The target is a DUF1508 domain-containing protein from Alphaproteobacteria.

Target sequence: MAGKFELYKDNGGEFRFRLKAGNGETVGTSEGYKQKASAENGIESVKTNAPNESRFEVKEGKNGKWYFNLKAANGQVILSSQGYASEAGAREGTGAVARAADGAKVDDQAI

Starting nanobody, numbered sequentially rather than by an antibody scheme: QVQLQESGGGLVQPGGSLRLSCAASGTFDLGNVLGWYRQAPGKERELVASIFGFEKTKYAESVEGRFTISRDNVKNTLYLQMNSLKPEDTAMYYCRDEFYDSWGQGTQVTVSS

Computed backbone of the complex, before any changes:
């Protein structure tokens, strides 16, 4: 099943998105954007960059948890992950982002 | 369900300092998209400080230079160091984990002489 982006307005008045897998699990979240159009551009950037595994940066935290960031070509982080129990889990998560973003629709919850 | 717990609030004199802490319950880790928000009586909840990924922090203009957001990955704890506190900083402070769509219950900060 294709995933979806949820575009929403946070409690500080900024626009954000989450990418959800087809099973409804969140696989990544964005930073806050001052303008809705900027968040929409961020969503398109995720779709563009997620197929390229070199745009993911997988990092180990000190407590044994693993994380990833997805970066645009200019090095900006456009999506960030949860903590995973292993490096393999985090790398599977990067694949889940790529699959979820492919053909994903935008659920615009920011009115 | 991830639950967040704030601590470190209290009554403090103007010019004083407090350090707020936020931890996730159980075996869950805090995510990479975190923030502190506050709500004063009669006002809407507002962003105080946020972390995106490992590197990018943002601050509300009213607290920049006085507050520092940080994360200790070993302790799995988010902090807000609040220096040079003013009466207008009086509010309920909430921890937010954007990935899990989670809020803490809040910790009260009161700045009064």
């Amino acid at each position: 099943m294709a995933g979806k982006f949820e575009l929403y307005k946070d409690n500080g008045g900024e626009f954000r998105f989450r990418l959800k897998a087809g099973n409804g699990e969140t696989v990544g979240t964005s930073e806050g954007y001052k303008q809705k159009a900027s968040a929409e551009n961020g969503i398109e950037s995720v779709k563009t960059n997620a197929p390229n595994e070199s745009r993911f940066e997988v990092k180990e935290g000190k407590n044994g948890k693993w994380y990833f960031n997805l970066k645009a070509a200019n090095g900006q982080v456009i999506l960030s992950s949860q903590g995973y129990a292993s490096e393999a889990g985090a790398r599977e998560g990067t694949g889940a982002v790529a699959r979820a973003a492919d053909g994903a629709k935008v659920d615009d919850q920011a009115i | 369900q991830v639950q967040l717990q704030e601590s470190g609030g209290g009554l403090v004199q103007p010019g004083g300092s407090l350090r707020l802490s936020c931890a996730a319950s159980g075996t869950f880790d805090l995510g990479n998209v975190l923030g502190w928000y506050r709500q004063a009586p009669g006002k809407e909840r507002e962003l105080v400080a946020s972390i995106f990924g490992f590197e990018k922090t943002k601050y509300a203009e009213s607290v920049e230079g006085r507050f520092t957001i940080s994360r200790d990955n070993v302790k799995n704890t988010l902090y807000l160091q609040m220096n040079s506190l003013k009466p207008e900083d009086t509010a309920m402070y909430y921890c937010r984990d954007e990935f899990y769509d989670s809020w803490g219950q809040g910790t009260q900060v009161t700045v009064s002489s």

Every structure and binding outcome here comes from computation, not from experiment.

## Mutant 1

Problem: Do Phe54 to Tyr, Lys56 to His and Phe99 to Arg make the nanobody a weaker binder?

Solution: Yes, it is predicted to be far weaker, so the starting design remains the baseline. There, Phe99 in CDR3 rests against target Thr26, Val27, Thr29, Ser81 and Gln82, an uncharged patch that probably suits arginine poorly. In CDR2, Phe54 lies against target Lys59 and Tyr67, and Lys56 pairs with target Glu31. The mutant has no reliable pose, and no single change can be blamed.

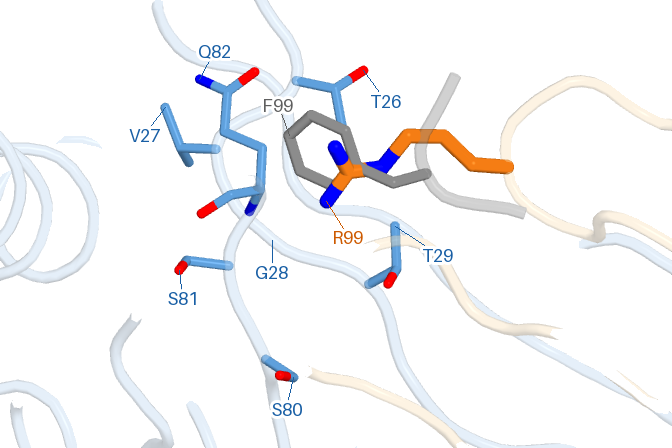
Phe99 to Arg, with the old side chain gray, the new one orange and target residues, including Thr26, Thr29 and Gln82, blue. Dashes in these pictures mark polar contacts in a single prediction; some don't hold up in repeat predictions, and the text doesn't count them.

## Mutant 2

Problem: Do Leu30 to Arg, Val33 to Ser and Phe52 to Asp compromise recognition of the target?

Solution: Yes, predicted recognition suffers badly. Leu30 and Val33 in CDR1 only graze the target, but Phe52 in CDR2 covers target Ser30, Glu31 and Val77 through Ser80. Aspartate would remove that packing and put a negative charge beside target Glu31. That is the likeliest cause, though the mutant cannot be placed with confidence.

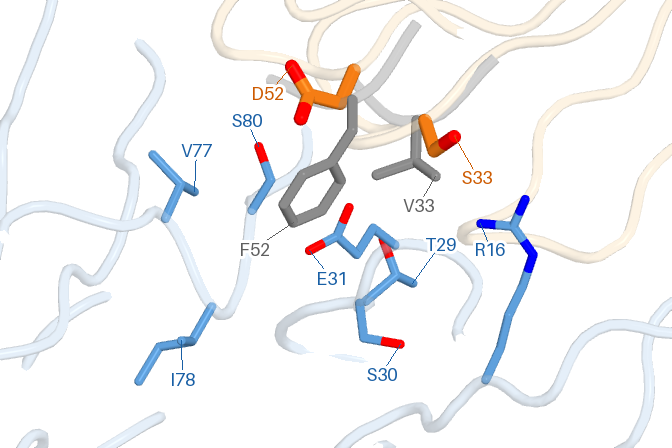
Phe52 to Asp and Val33 to Ser, overlaid on the baseline pose near target Thr29, Glu31 and Val77.

## Mutant 3

Problem: Which binds more tightly, the baseline or a mutant with Asn32 to Trp and Tyr100 to His?

Solution: The baseline, by prediction. Its Asn32 in CDR1 sits against target Tyr67 and hydrogen-bonds to target Ser80, while Tyr100 in CDR3 just brushes target Gln82. Tryptophan may be too bulky for the asparagine's place, but the mutant's pose is uncertain.

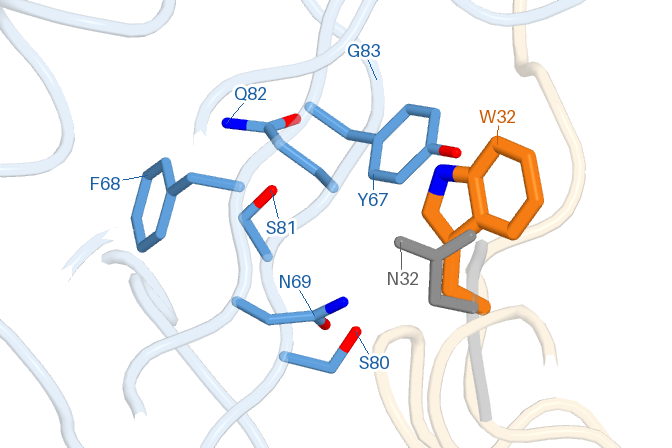
Asn32 to Trp beside target Tyr67, Asn69 and Ser80.

## Mutant 4

Problem: Do Gly53 to Asn and Phe54 to Leu impair binding?

Solution: No, predicted binding improves, and this becomes the baseline. Leu54 keeps the contact with target Tyr67 but lets go of target Lys59. Asn53, like the glycine, only skims the surface. Nearby, binder Asn32 moves its hydrogen bond from target Ser80 to the backbone of target Ser81. These small shifts do not clearly explain the gain.

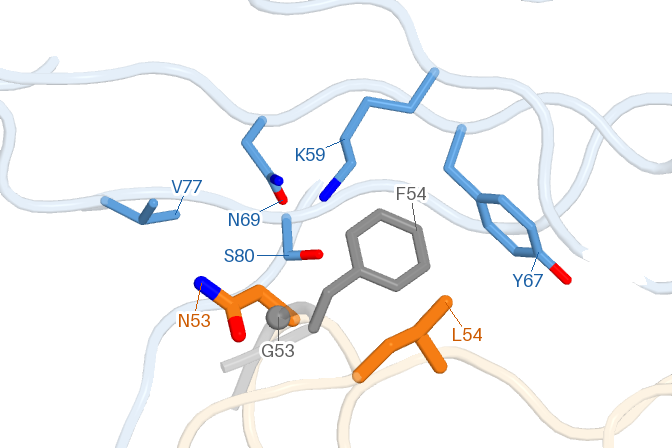
Gly53 to Asn and Phe54 to Leu near target Lys59, Tyr67 and Asn69.

## Mutant 5

Problem: What happens to binding with Asn53 to Thr and Tyr100 to Ser?

Solution: Predicted binding decreases. Thr53 settles against target Asn69 and Val77, but Ser100 loses the hydrogen bond that Tyr100 makes to target Gln82 in this baseline. Binder Asn32 also loses its bond to target Ser81. The extra packing apparently fails to cover those losses.

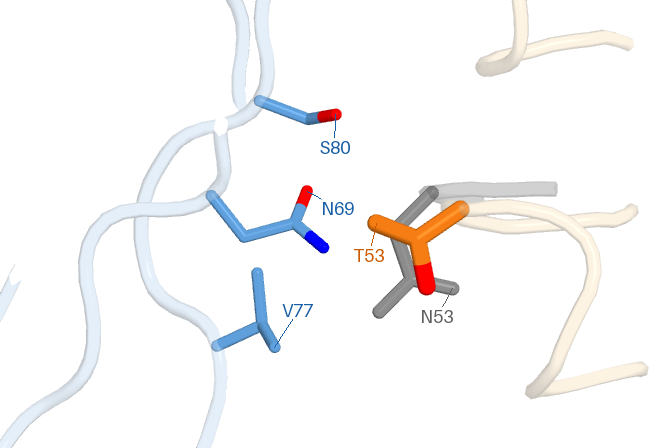
Asn53 to Thr beside target Asn69, Val77 and Ser80.

## Mutant 6

Problem: Is the binder weaker with Leu54 to Val and Phe99 to Thr?

Solution: Yes, it is modelled as weaker. The shorter Val54 hardly reaches target Tyr67, and Thr99 retains only target Gln82 from the broad patch under the ring. New hydrogen bonds appear elsewhere, including binder Asp29 to target Asn63, but the lost hydrophobic contact seems to matter more.

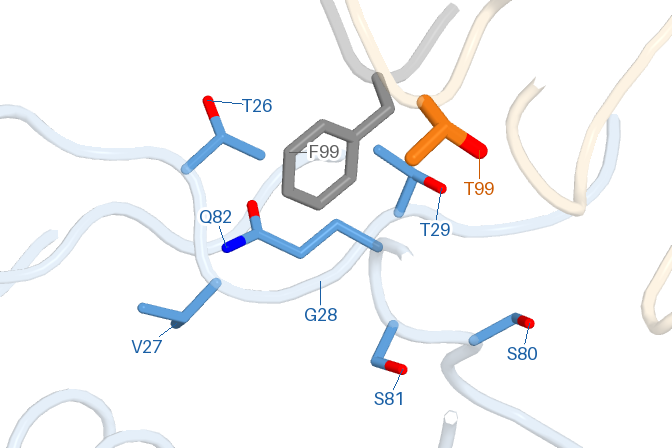
Phe99 to Thr near target Thr26, Thr29 and Gln82.

## Mutant 7

Problem: Is recognition compromised by Asp29 to Glu, Asn53 to Gly and Glu98 to Gly?

Solution: No, computed recognition improves, and all three changes carry forward. In CDR1, position 29 trades a salt bridge with target Lys65 for a hydrogen bond to target Asn63. The restored Gly53 bonds through its backbone to target Asn69.

Removing Glu98 from CDR3 sacrifices bonds to target Tyr8, Arg16 and Arg18, but also takes a negative charge away from target Asp10. That relief may help, as may new hydrogen bonds from the binder's framework Tyr37 to target Glu14 and Arg16. The contributions cannot be separated.

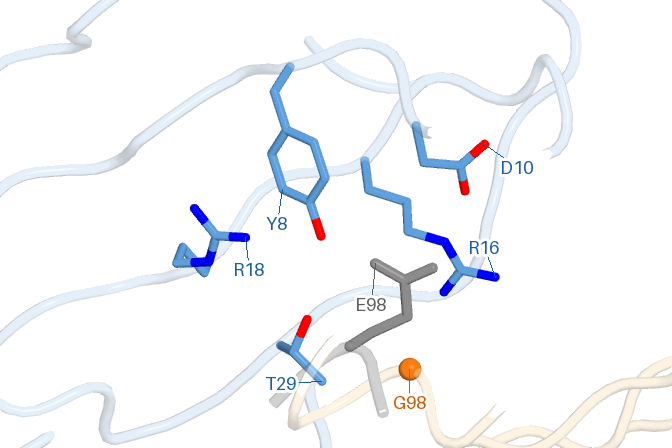
Glu98 to Gly near target Tyr8, Asp10, Arg16 and Arg18.

## Mutant 8

Problem: Compare the baseline with a mutant carrying Gly31 to Phe, Val33 to Arg and Glu55 to Asp: which binds more tightly?

Solution: The baseline, by a wide predicted margin. Its Val33 sits against target Thr29, Glu55 forms salt bridges with target Lys59 and Lys71, and Gly31 makes no lasting contact. Two large side chains could crowd CDR1, and aspartate might fall short of the lysines, but there is no dependable mutant pose to check.

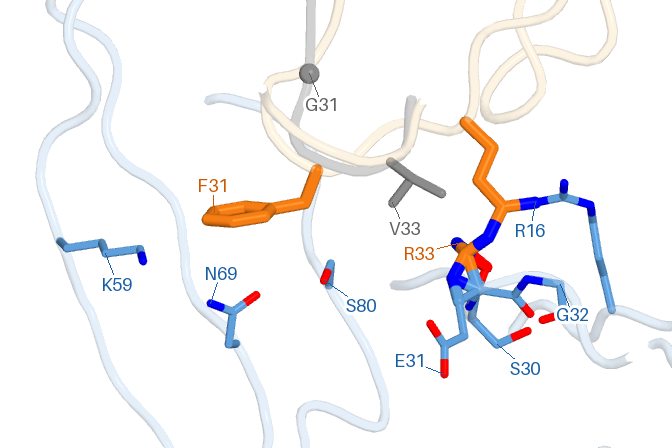
Val33 to Arg and Gly31 to Phe, with target Arg16, Ser30, Asn69 and Ser80.

## Mutant 9

Problem: Does Thr57 to Ile impair binding?

Solution: No, it improves predicted binding and joins the baseline. Neither side chain at this CDR2 position makes steady contact with the target. Binder Asp101 gains a hydrogen bond to target Tyr8, so the effect may be indirect, but the contacts do not show how.

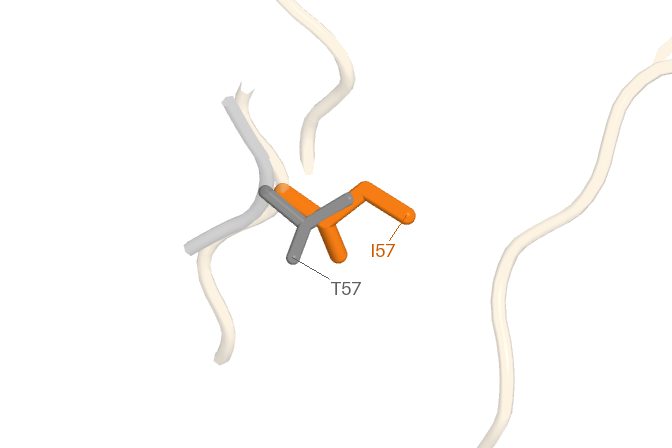
Thr57 to Ile, with no target residue close enough to draw.

## Mutant 10

Problem: If Lys56 to Leu and Gly98 to Leu are introduced, what happens to binding?

Solution: It is predicted to fall sharply. Leu56 cannot replace the lysine's salt bridge to target Glu31, and Leu98 may fit poorly where glycine lightly touches target Tyr8 and Thr29. With no trustworthy pose, either change could be responsible.

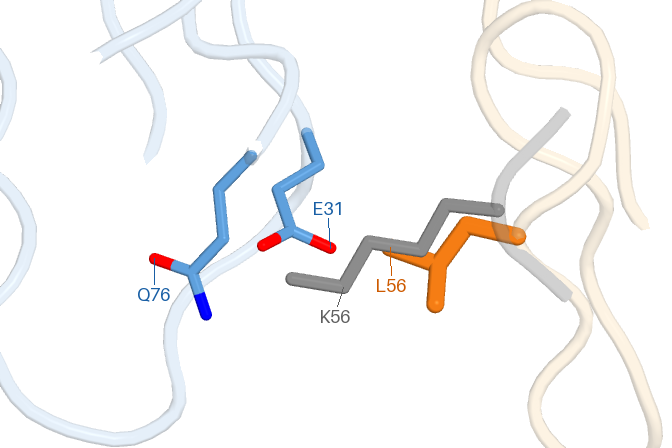
Lys56 to Leu near target Glu31 and Gln76.

## Mutant 11

Problem: Does Asp101 to Tyr make this a weaker binder?

Solution: Yes, much weaker in the prediction. Asp101 in CDR3 hydrogen-bonds to target Tyr8 and forms a salt bridge with target Arg18. Tyrosine still touches and hydrogen-bonds to that arginine, but loses both the charge pairing and target Tyr8. This lone change suggests that a small acidic group suits the spot.

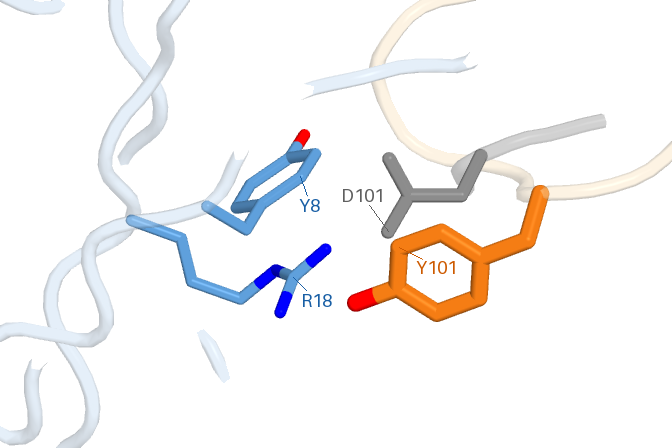
Asp101 to Tyr beside target Tyr8 and Arg18.

## Mutant 12

Problem: Do Phe99 to Gln and Tyr100 to Gly compromise recognition?

Solution: Yes, modelled recognition is severely compromised. Polar Gln99 only brushes target Thr29 and Gln82, and Gly100 has no steady contact. Binder Val33 and Asp101 lose contacts too, hinting that a more flexible CDR3 without its hydrophobic anchor unsettles the surrounding interface.

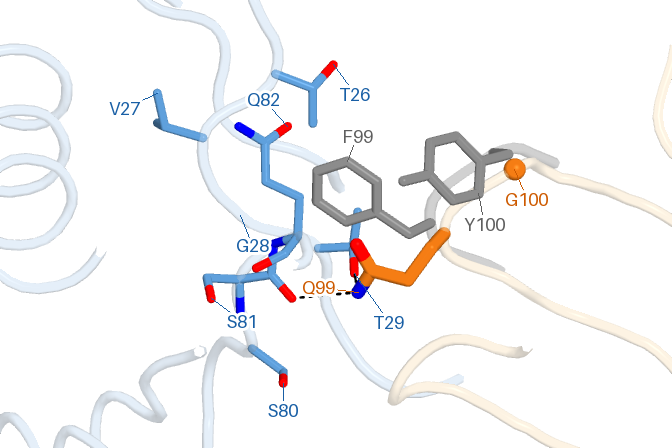
Phe99 to Gln and Tyr100 to Gly near target Thr29, Ser81 and Gln82.

## Mutant 13

Problem: Which holds the target more tightly, a mutant with Asn32 to Gln and Gly98 to Val, or the baseline?

Solution: The mutant is predicted to, and it becomes the baseline. One carbon longer, Gln32 keeps the contacts with target Tyr67 and the Ser81 backbone. It adds packing against target Ser80 and hydrogen bonds to target Asn69, the Ser81 side chain and the Phe68 backbone. Val98 leans on target Arg16, which glycine does not. Both changes plausibly contribute.

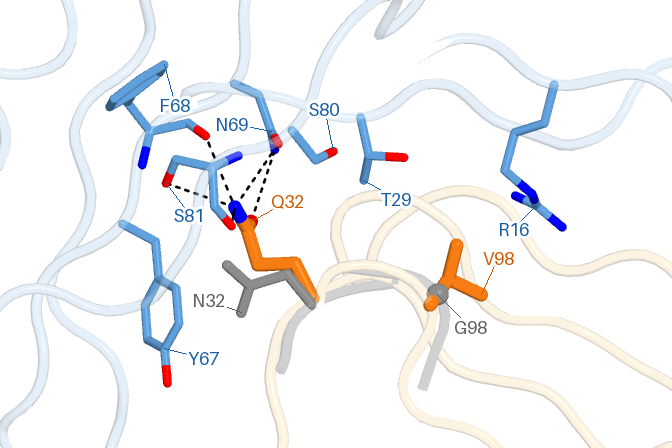
Asn32 to Gln and Gly98 to Val, with target Arg16, Tyr67, Asn69 and Ser81.

## Mutant 14

Problem: Is binding impaired by Leu30 to Phe, Val33 to Ile and Phe52 to Ile?

Solution: Yes, predicted binding is greatly impaired. Position 30 stays peripheral and Ile33 adds contact with target Ser80. Ile52, however, keeps only target Glu31, losing target Ser30, Val77, Ile78 and Leu79. The missing ring is the most likely cause.

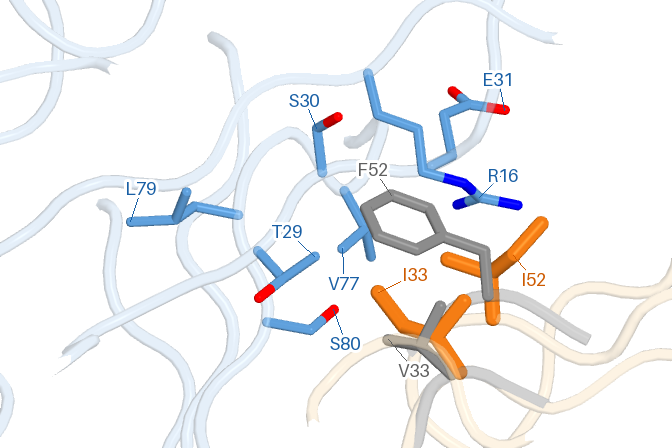
Phe52 to Ile and Val33 to Ile near target Thr29, Glu31, Val77 and Ser80.

## Mutant 15

Problem: What does Phe99 to Ile do to binding?

Solution: Predicted binding stays about level, and the baseline keeps Phe99. Isoleucine covers less of the patch but still rests on target Thr29 and Gln82. Elsewhere, binder Gln32 loses two hydrogen bonds while binder Tyr37 and Leu54 gain contacts. Set beside the arginine, threonine and glutamine mutants, this suggests that hydrophobicity matters more here than aromaticity.

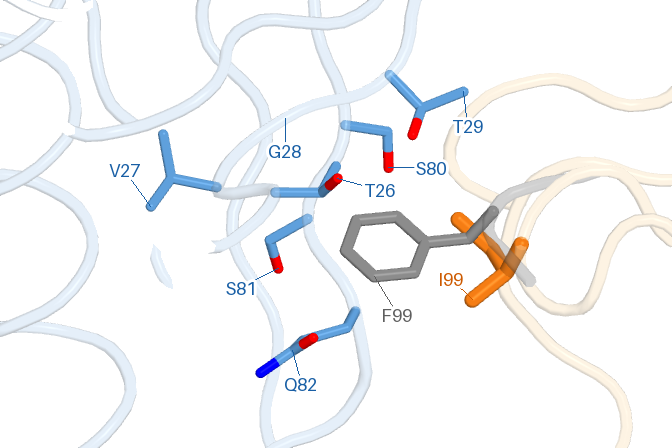
Phe99 to Ile near target Thr26, Thr29 and Gln82.

## Mutant 16

Problem: Would Phe52 to Trp weaken the binder?

Solution: Yes, it is computed to be far weaker. Tryptophan keeps most of the phenylalanine's partners but loses target Leu79, and binder Gln32 loses a hydrogen bond to target Ser81. The larger ring may nudge the loops out of place, though these modest losses only partly explain the drop.

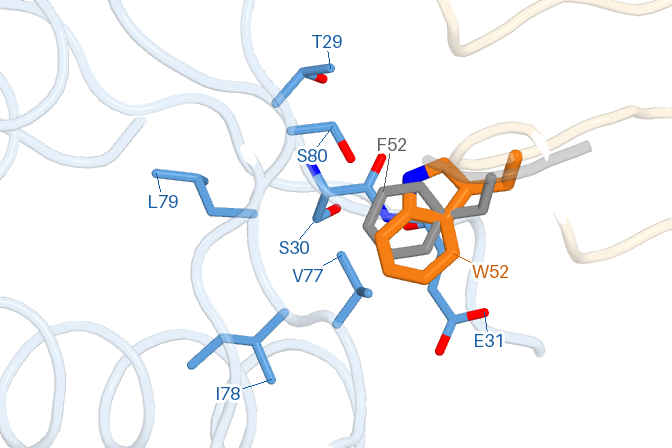
Phe52 to Trp beside target Ser30, Glu31, Val77 and Leu79.

## What the target wants

The best design is mutant 13, predicted to bind far better than the start, with a confidently modelled interface. It carries Asp29 to Glu, Asn32 to Gln, Phe54 to Leu, Thr57 to Ile and Glu98 to Val.

Final sequence: QVQLQESGGGLVQPGGSLRLSCAASGTFELGQVLGWYRQAPGKERELVASIFGLEKIKYAESVEGRFTISRDNVKNTLYLQMNSLKPEDTAMYYCRDVFYDSWGQGTQVTVSS

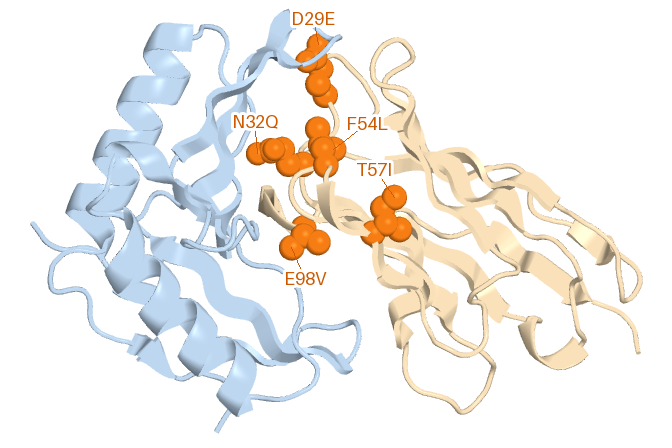
The final complex, with the target pale blue, the binder pale orange and the side chains that differ from the start as orange spheres.

The predictions favor two hydrophobic anchors on the binder. Position 52 prefers phenylalanine against target Ser30, Glu31 and Val77 through Leu79, while position 99 accepts phenylalanine or isoleucine against target Thr29 and Gln82. Around them, the favored design has a hydrogen-bonding Gln32 and compact Val33, Gly53 and Val98.

It also matches charges: binder Glu55 with target Lys59 and Lys71, binder Lys56 with target Glu31, binder Lys58 with target Glu14, and binder Arg96 with target Asp10. Aspartate is favored over tyrosine at binder position 101, although its contacts are not evident in the final model.

The predictions argue most directly against Trp52 and Tyr101 in the binder. With less certainty, because the changes come in groups, they also disfavor smaller residues at 52, polar ones at 99, very bulky ones at 31 to 33, and the loss of Lys56.